User: The target is a SiaC family regulatory phosphoprotein domain-containing protein from Cytophagales.

Target sequence: MKNIIITRSQNSPRICLEPETGQISIIGRSTTCYTKGVYEPVISQISTQFKNLSSIELNLSLVHLNTSSRRWICEIFGLLKEFQRKGSVIKVVWNYESDDIDMLEAGEDYEMIHELDFEYNAIHEDEFYKMLVAV

Starting binder: SETVKLGTPEEMIKILRKLGFEEIAESLKALHAELEAAEGSEEYAKIKEALEEFMGKIRMLIMKKLQ

Here is the predicted structure of the unmutated complex.
Amino acid sequence: MKNIIITRSQNSPRICLEPETGQISIIGRSTTCYTKGVYEPVISQISTQFKNLSSIELNLSLVHLNTSSRRWICEIFGLLKEFQRKGSVIKVVWNYESDDIDMLEAGEDYEMIHELDFEYNAIHEDEFYKMLVAV
Amino acid sequence: SETVKLGTPEEMIKILRKLGFEEIAESLKALHAELEAAEGSEEYAKIKEALEEFMGKIRMLIMKKLQ
Repeated sequence: MKNIIITRSQNSPRICLEPETGQISIIGRSTTCYTKGVYEPVISQISTQFKNLSSIELNLSLVHLNTSSRRWICEIFGLLKEFQRKGSVIKVVWNYESDDIDMLEAGEDYEMIHELDFEYNAIHEDEFYKMLVAV
Repeated sequence: SETVKLGTPEEMIKILRKLGFEEIAESLKALHAELEAAEGSEEYAKIKEALEEFMGKIRMLIMKKLQ
């Protein structure tokens, strides 16, 4: 099994897929016009390399999501929900800036739609920025 | 246990060559150079769109080959 890193850009997040640990992370800004080239390969890889894992943790730390990115992220949650129906334990960690009400509401909407186990972490703006720069 | 980085043209070119896709690697290298040469021009946005689309297809190819 291989770990996949899609390195971030100014307008696209860092995405790390770790099949051996069941860890998926998406960190940064997703405002690119070319979301298919970022997310379609990620969904394909999750679909094939994570489908038989006993547990999966998806960690998201996002500051902006355009409409297209929101749809791709919805597809990721749908895929994880299918894995949950097949017996995988799915955990979602939704990290957001403490004053970013829109991002908190986005997480709550995804949780309601897909009925997955969400953990919410409000992070102060300074700490959130340091995390984004470190990737 | 190995980590594969698929974010930049340079990262993808290295992997493409390792996998034997030399012609694709040369095409990516050429398109990336075309983008750099077009910086500040009216063509920049269109060339960037073409590069991003090509990179998405290359990510799909590489990920399938590594399975």

All structures and effects on binding here are computed, and none is measured.

Are E to R at position 2 and V to E at position 4 expected to increase affinity?

Advisor: No, a large decrease is expected. Binder E2 forms a salt bridge with target K2, while binder V4 rests against target K2 and I4 and makes backbone hydrogen bonds to N3 and I5. The variant has no reliable placement. Charge repulsion and lost hydrophobic contact could both contribute.

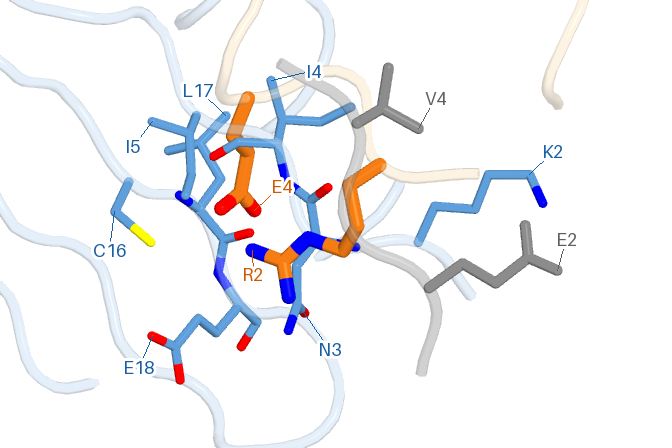
Positions 2 (E to R) and 4 (V to E) overlaid on the earlier pose near target K2, N3, I4 and I5, with old side chains gray, new ones orange and target residues blue. Here and below, any dashes link polar atoms that lie close in one sampled model; the text counts only contacts that most of the models share.

User: Are E to D at position 2 and E to R at position 11 likely to strengthen binding?

Advisor: No, they probably weaken it greatly, and the pose becomes uncertain. Aspartate keeps the charge but may reach target K2 less well. Binder E11 only grazes target T7, though either edit could be responsible.

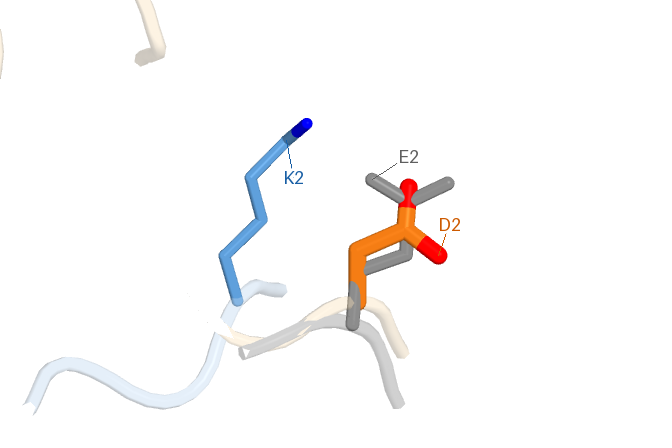
E to D at position 2, with target K2.

User: Does A to K at position 45 make a better or a worse binder?

Advisor: Neither; predicted binding stays comparable. Binder A45 just brushes target Y34 and the lysine finds no lasting contact, so little seems to be at stake. The starting design remains the running best.

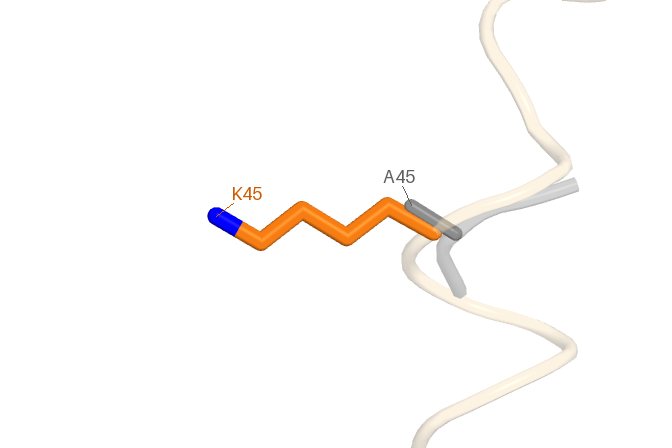
A to K at position 45, with no target residue close enough to draw.

User: Would G to I at position 7 and M to Q at position 63 be a gain or a loss?

Advisor: A large predicted loss, with no dependable pose. Binder G7 sits in a loop skimming target I5, I6 and T7, where isoleucine might crowd the backbone. Binder M63 lies against target P41 and Q45, which may suit polar glutamine less well. The effects cannot be separated.

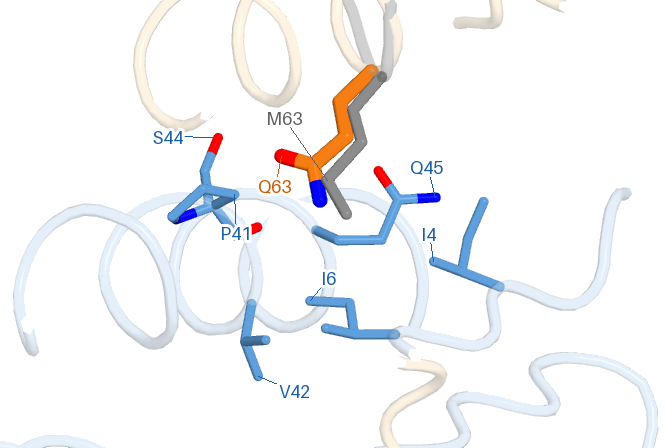
M to Q at position 63, overlaid on the earlier pose near target I4, P41 and Q45.

User: Is the variant with M to E at position 60 a poorer binder than the running best?

Advisor: Yes, it is predicted to be poorer. Binder M60, on the third helix, lies across target E40, P41 and S44. The variant cannot be placed with confidence, plausibly because glutamate trades a nonpolar contact for a negative charge beside E40.

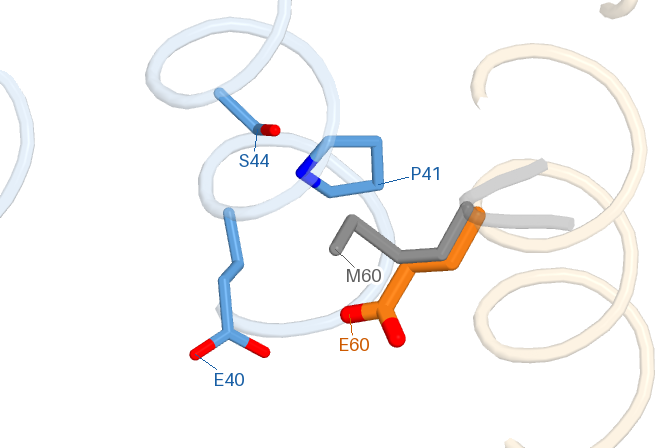
M to E at position 60, with target E40, P41 and S44.

User: Does L to A at position 6 damage the interface?

Advisor: Yes, binding likely suffers. Binder L6, just past the short strand, leans on target I4 and makes a backbone hydrogen bond to I5. With alanine the pose is unclear, suggesting that leucine's hydrophobic bulk helps anchor this segment.

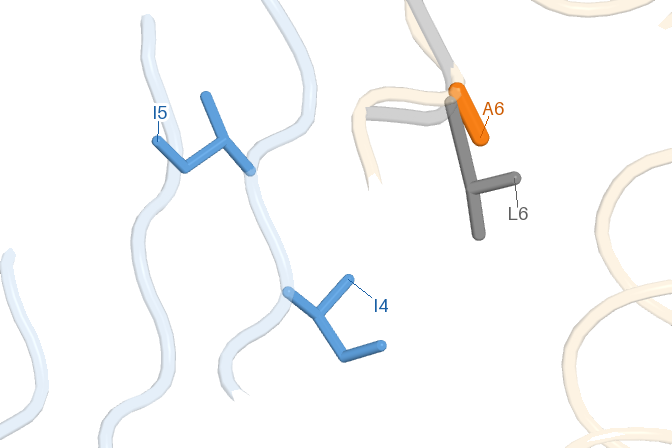
L to A at position 6, with target I4 and I5.

User: Is K to L at position 5 expected to increase affinity?

Advisor: Yes, a large increase is expected. Both side chains touch target I5 from the binder's strand, but leucine presumably offers that isoleucine a better hydrophobic partner than charged lysine does. This candidate becomes the running best.

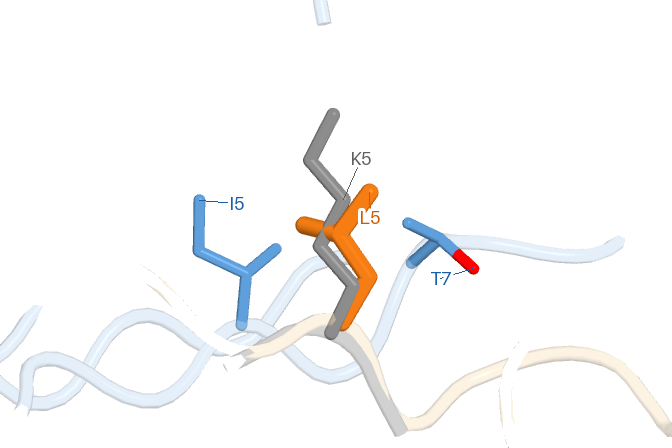
K to L at position 5, with target I5 and T7.

User: Are E to A at position 11 and K to F at position 48 likely to strengthen binding?

Advisor: No, they probably weaken it sharply, leaving no trustworthy pose. In the running best, binder E11 on the first helix hydrogen bonds to target T7, which alanine's side chain cannot do. Binder K48 hardly reaches target Y34, but its edit may also matter.

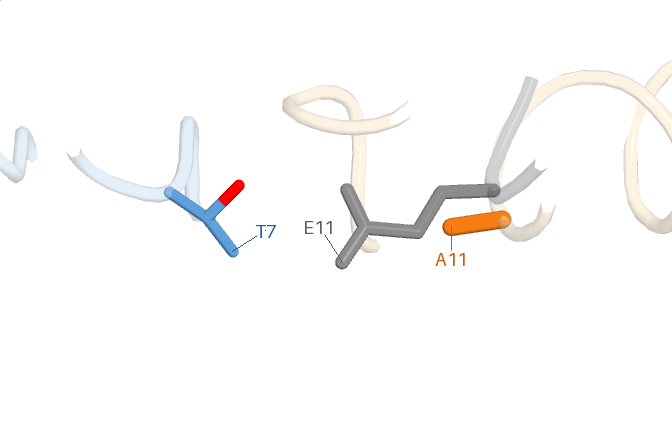
E to A at position 11, with target T7.

User: Do E to S at position 49 and L to Q at position 66 make a better or a worse binder?

Advisor: A much worse one, by prediction. Binder E49 rests on target Y34, and the shorter serine loses that contact. Binder Q66 stays against target K2, as leucine does, and adds a hydrogen bond, while binder E2 also settles against K2. These additions apparently fail to offset what the pair costs.

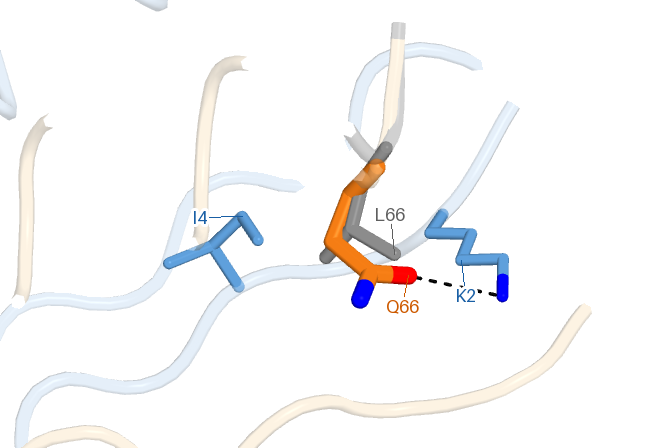
L to Q at position 66, with target K2 and I4.

User: Would G to D at position 7 and M to I at position 60 be a gain or a loss?

Advisor: A large computed loss, and the placement is unresolved. Aspartate adds charge to the loop beside target I5, I6 and T7, while branched isoleucine may fit target E40, P41 and S44 less well than methionine. Either could contribute.

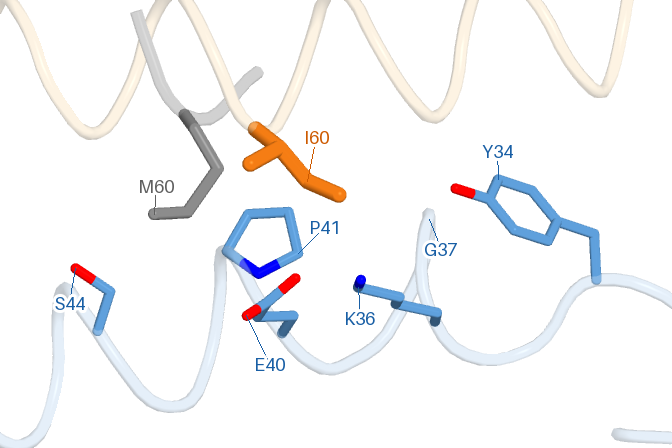
M to I at position 60, with target E40, P41 and S44.

User: Is the variant with E to P at position 49 and M to I at position 60 poorer than the running best?

Advisor: Yes, it is modelled as poorer. Binder P49 still touches target Y34, but proline may strain the helix. Binder I60 keeps target E40 and P41 and loses S44. Since isoleucine permits a pose here, the previous candidate's uncertain placement may owe something to its position 7 edit.

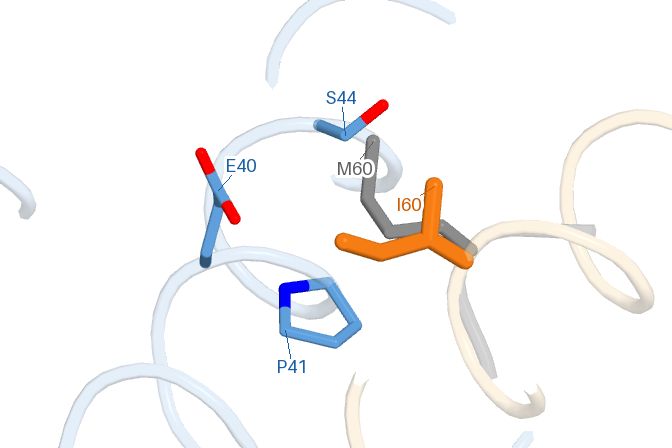
M to I at position 60, with target E40, P41 and S44.

User: Do H to D at position 32 and E to Y at position 49 damage the interface?

Advisor: No, they likely benefit binding. Binder position 32, on the second helix, stays clear of the target with either residue. Binder Y49 meets target Y34 as glutamate does, and its ring may provide a broader surface, though the gain belongs to the pair. Both edits join the running best.

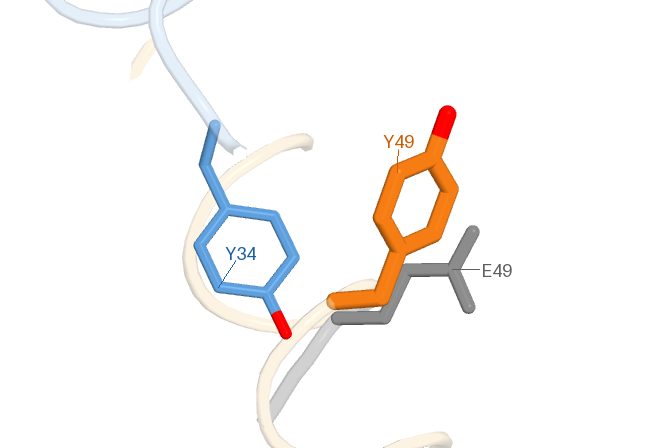
E to Y at position 49, with target Y34.

User: Is R to I at position 59 expected to increase affinity?

Advisor: No, a large decrease is expected. Binder R59 spans target I6 and P41 and hydrogen bonds to the backbone of G37; isoleucine retains only P41. Binder L6 also leaves target I4 and gains hydrogen bonds to T7. Arginine's reach and polar tip both appear valuable.

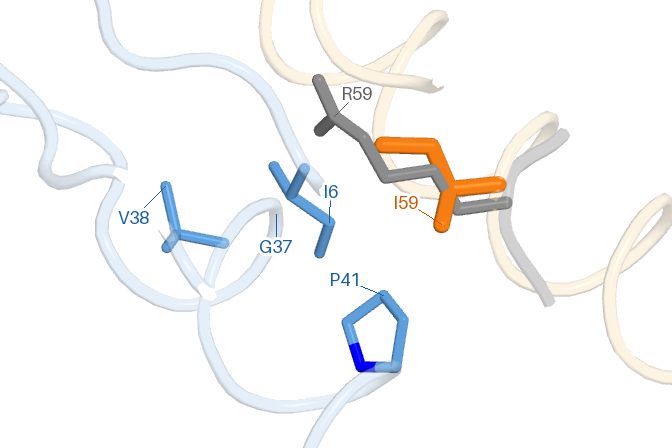
R to I at position 59, with target I6, G37 and P41.

User: Are L to Y at position 19 and Y to K at position 49 likely to strengthen binding?

Advisor: No, they probably weaken it. Binder Y19 makes a glancing contact with target K2 that leucine lacks, and binder K49 still touches target Y34, without a ring. Target I4 loses binder V4 and L6 and meets M63 and L66 instead, hinting at a less favorable seating.

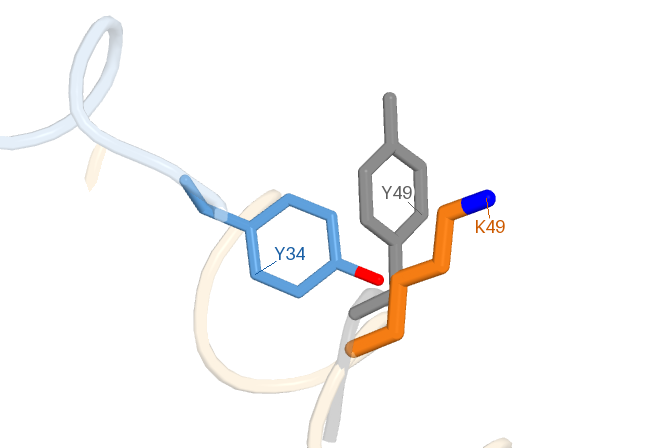
Y to K at position 49, with target Y34.

User: Do L to N at position 35 and F to R at position 54 make a better or a worse binder?

Advisor: Neither; it is predicted to stay comparable. These binder positions, on the second and third helices, have no stable target contact before or after, which may explain the tolerance. The edits are not kept.

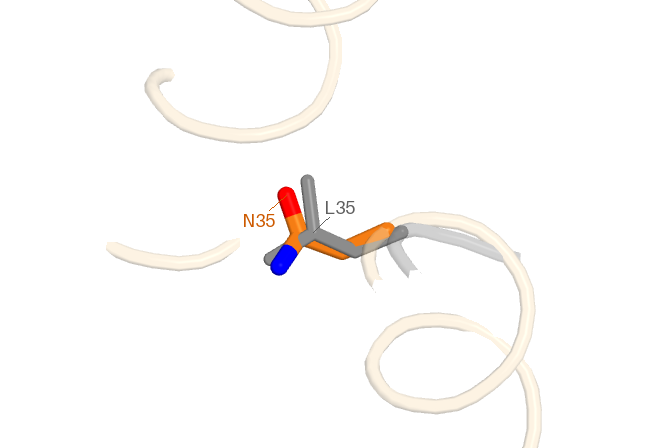
L to N at position 35, with no target residue close enough to draw.

User: Would I to S at position 15 and E to K at position 34 be a gain or a loss?

Advisor: A predicted gain, and both edits enter the running best. Neither binder position holds a target contact, before or after. Elsewhere, binder E11 gains contact with target T7 and binder V4 loses target I4, but the contacts do not clearly explain the improvement.

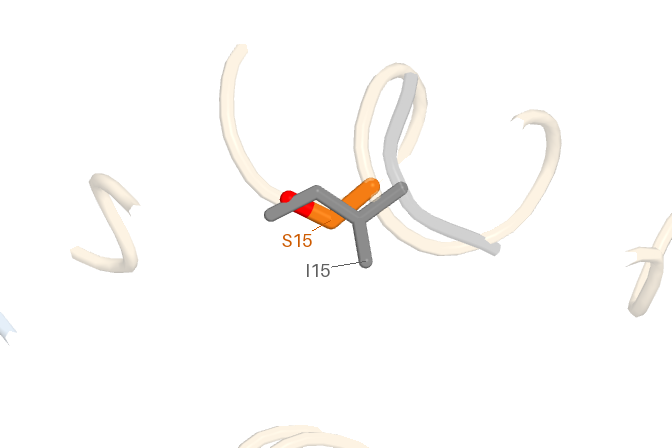
I to S at position 15, with no target residue close enough to draw.

User: Is the variant with E to K at position 36 and Y to K at position 49 poorer than the running best?

Advisor: Yes, it is expected to be poorer. Binder position 36 stays off the target either way, while K49 gives up the tyrosine's contact with target Y34. Both candidates with lysine there fall behind, which points toward tyrosine, although each carries a second edit.

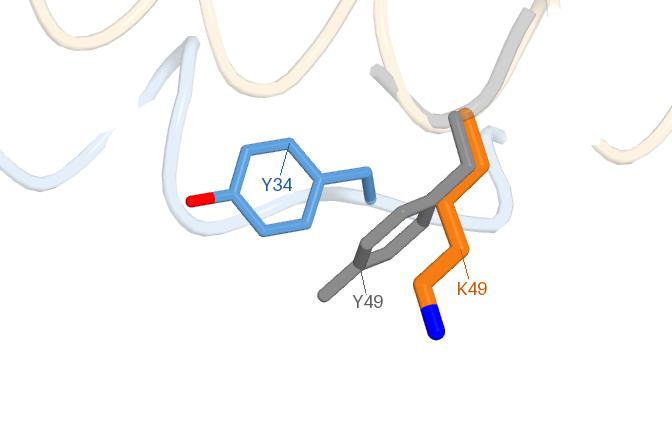
Y to K at position 49, with target Y34.

User: Which design is best overall, and what does this target want?

Advisor: The best design carries binder L5, S15, D32, K34 and Y49. It has a confidently modelled interface and is predicted to bind far better than the start.

Its sequence: SETVLLGTPEEMIKSLRKLGFEEIAESLKALDAKLEAAEGSEEYAKIKYALEEFMGKIRMLIMKKLQ

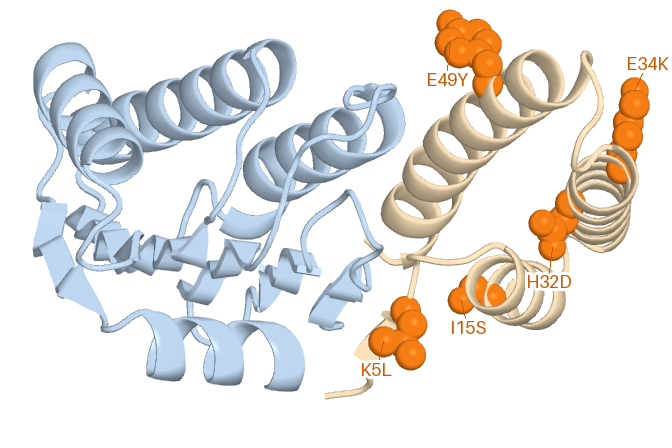
The final complex, with the target pale blue, the binder pale orange and side chains that differ from the start as orange spheres.

The predictions favor a short binder strand whose backbone pairs with target N3 and I5. The clearest preferences there are leucine at position 5, against target I5, and leucine at position 6, against target I4. Paired edits also suggest keeping binder E2 for target K2, V4 in the strand, G7 in the loop and E11 for target T7.

On the binder's third helix, they favor a long arginine at position 59 reaching target I6, P41 and the G37 backbone, and methionine at position 60 over P41 and S44. Less directly, they support methionine at position 63 near target P41, leucine at position 66 against K2 and tyrosine at position 49 against Y34.

They disfavor shrinking binder L6, replacing R59 with a short hydrophobic side chain and placing a negative charge at position 60. Lysine at position 5 and, less certainly, a positive charge at position 2 or serine, proline or lysine at position 49 also look best avoided.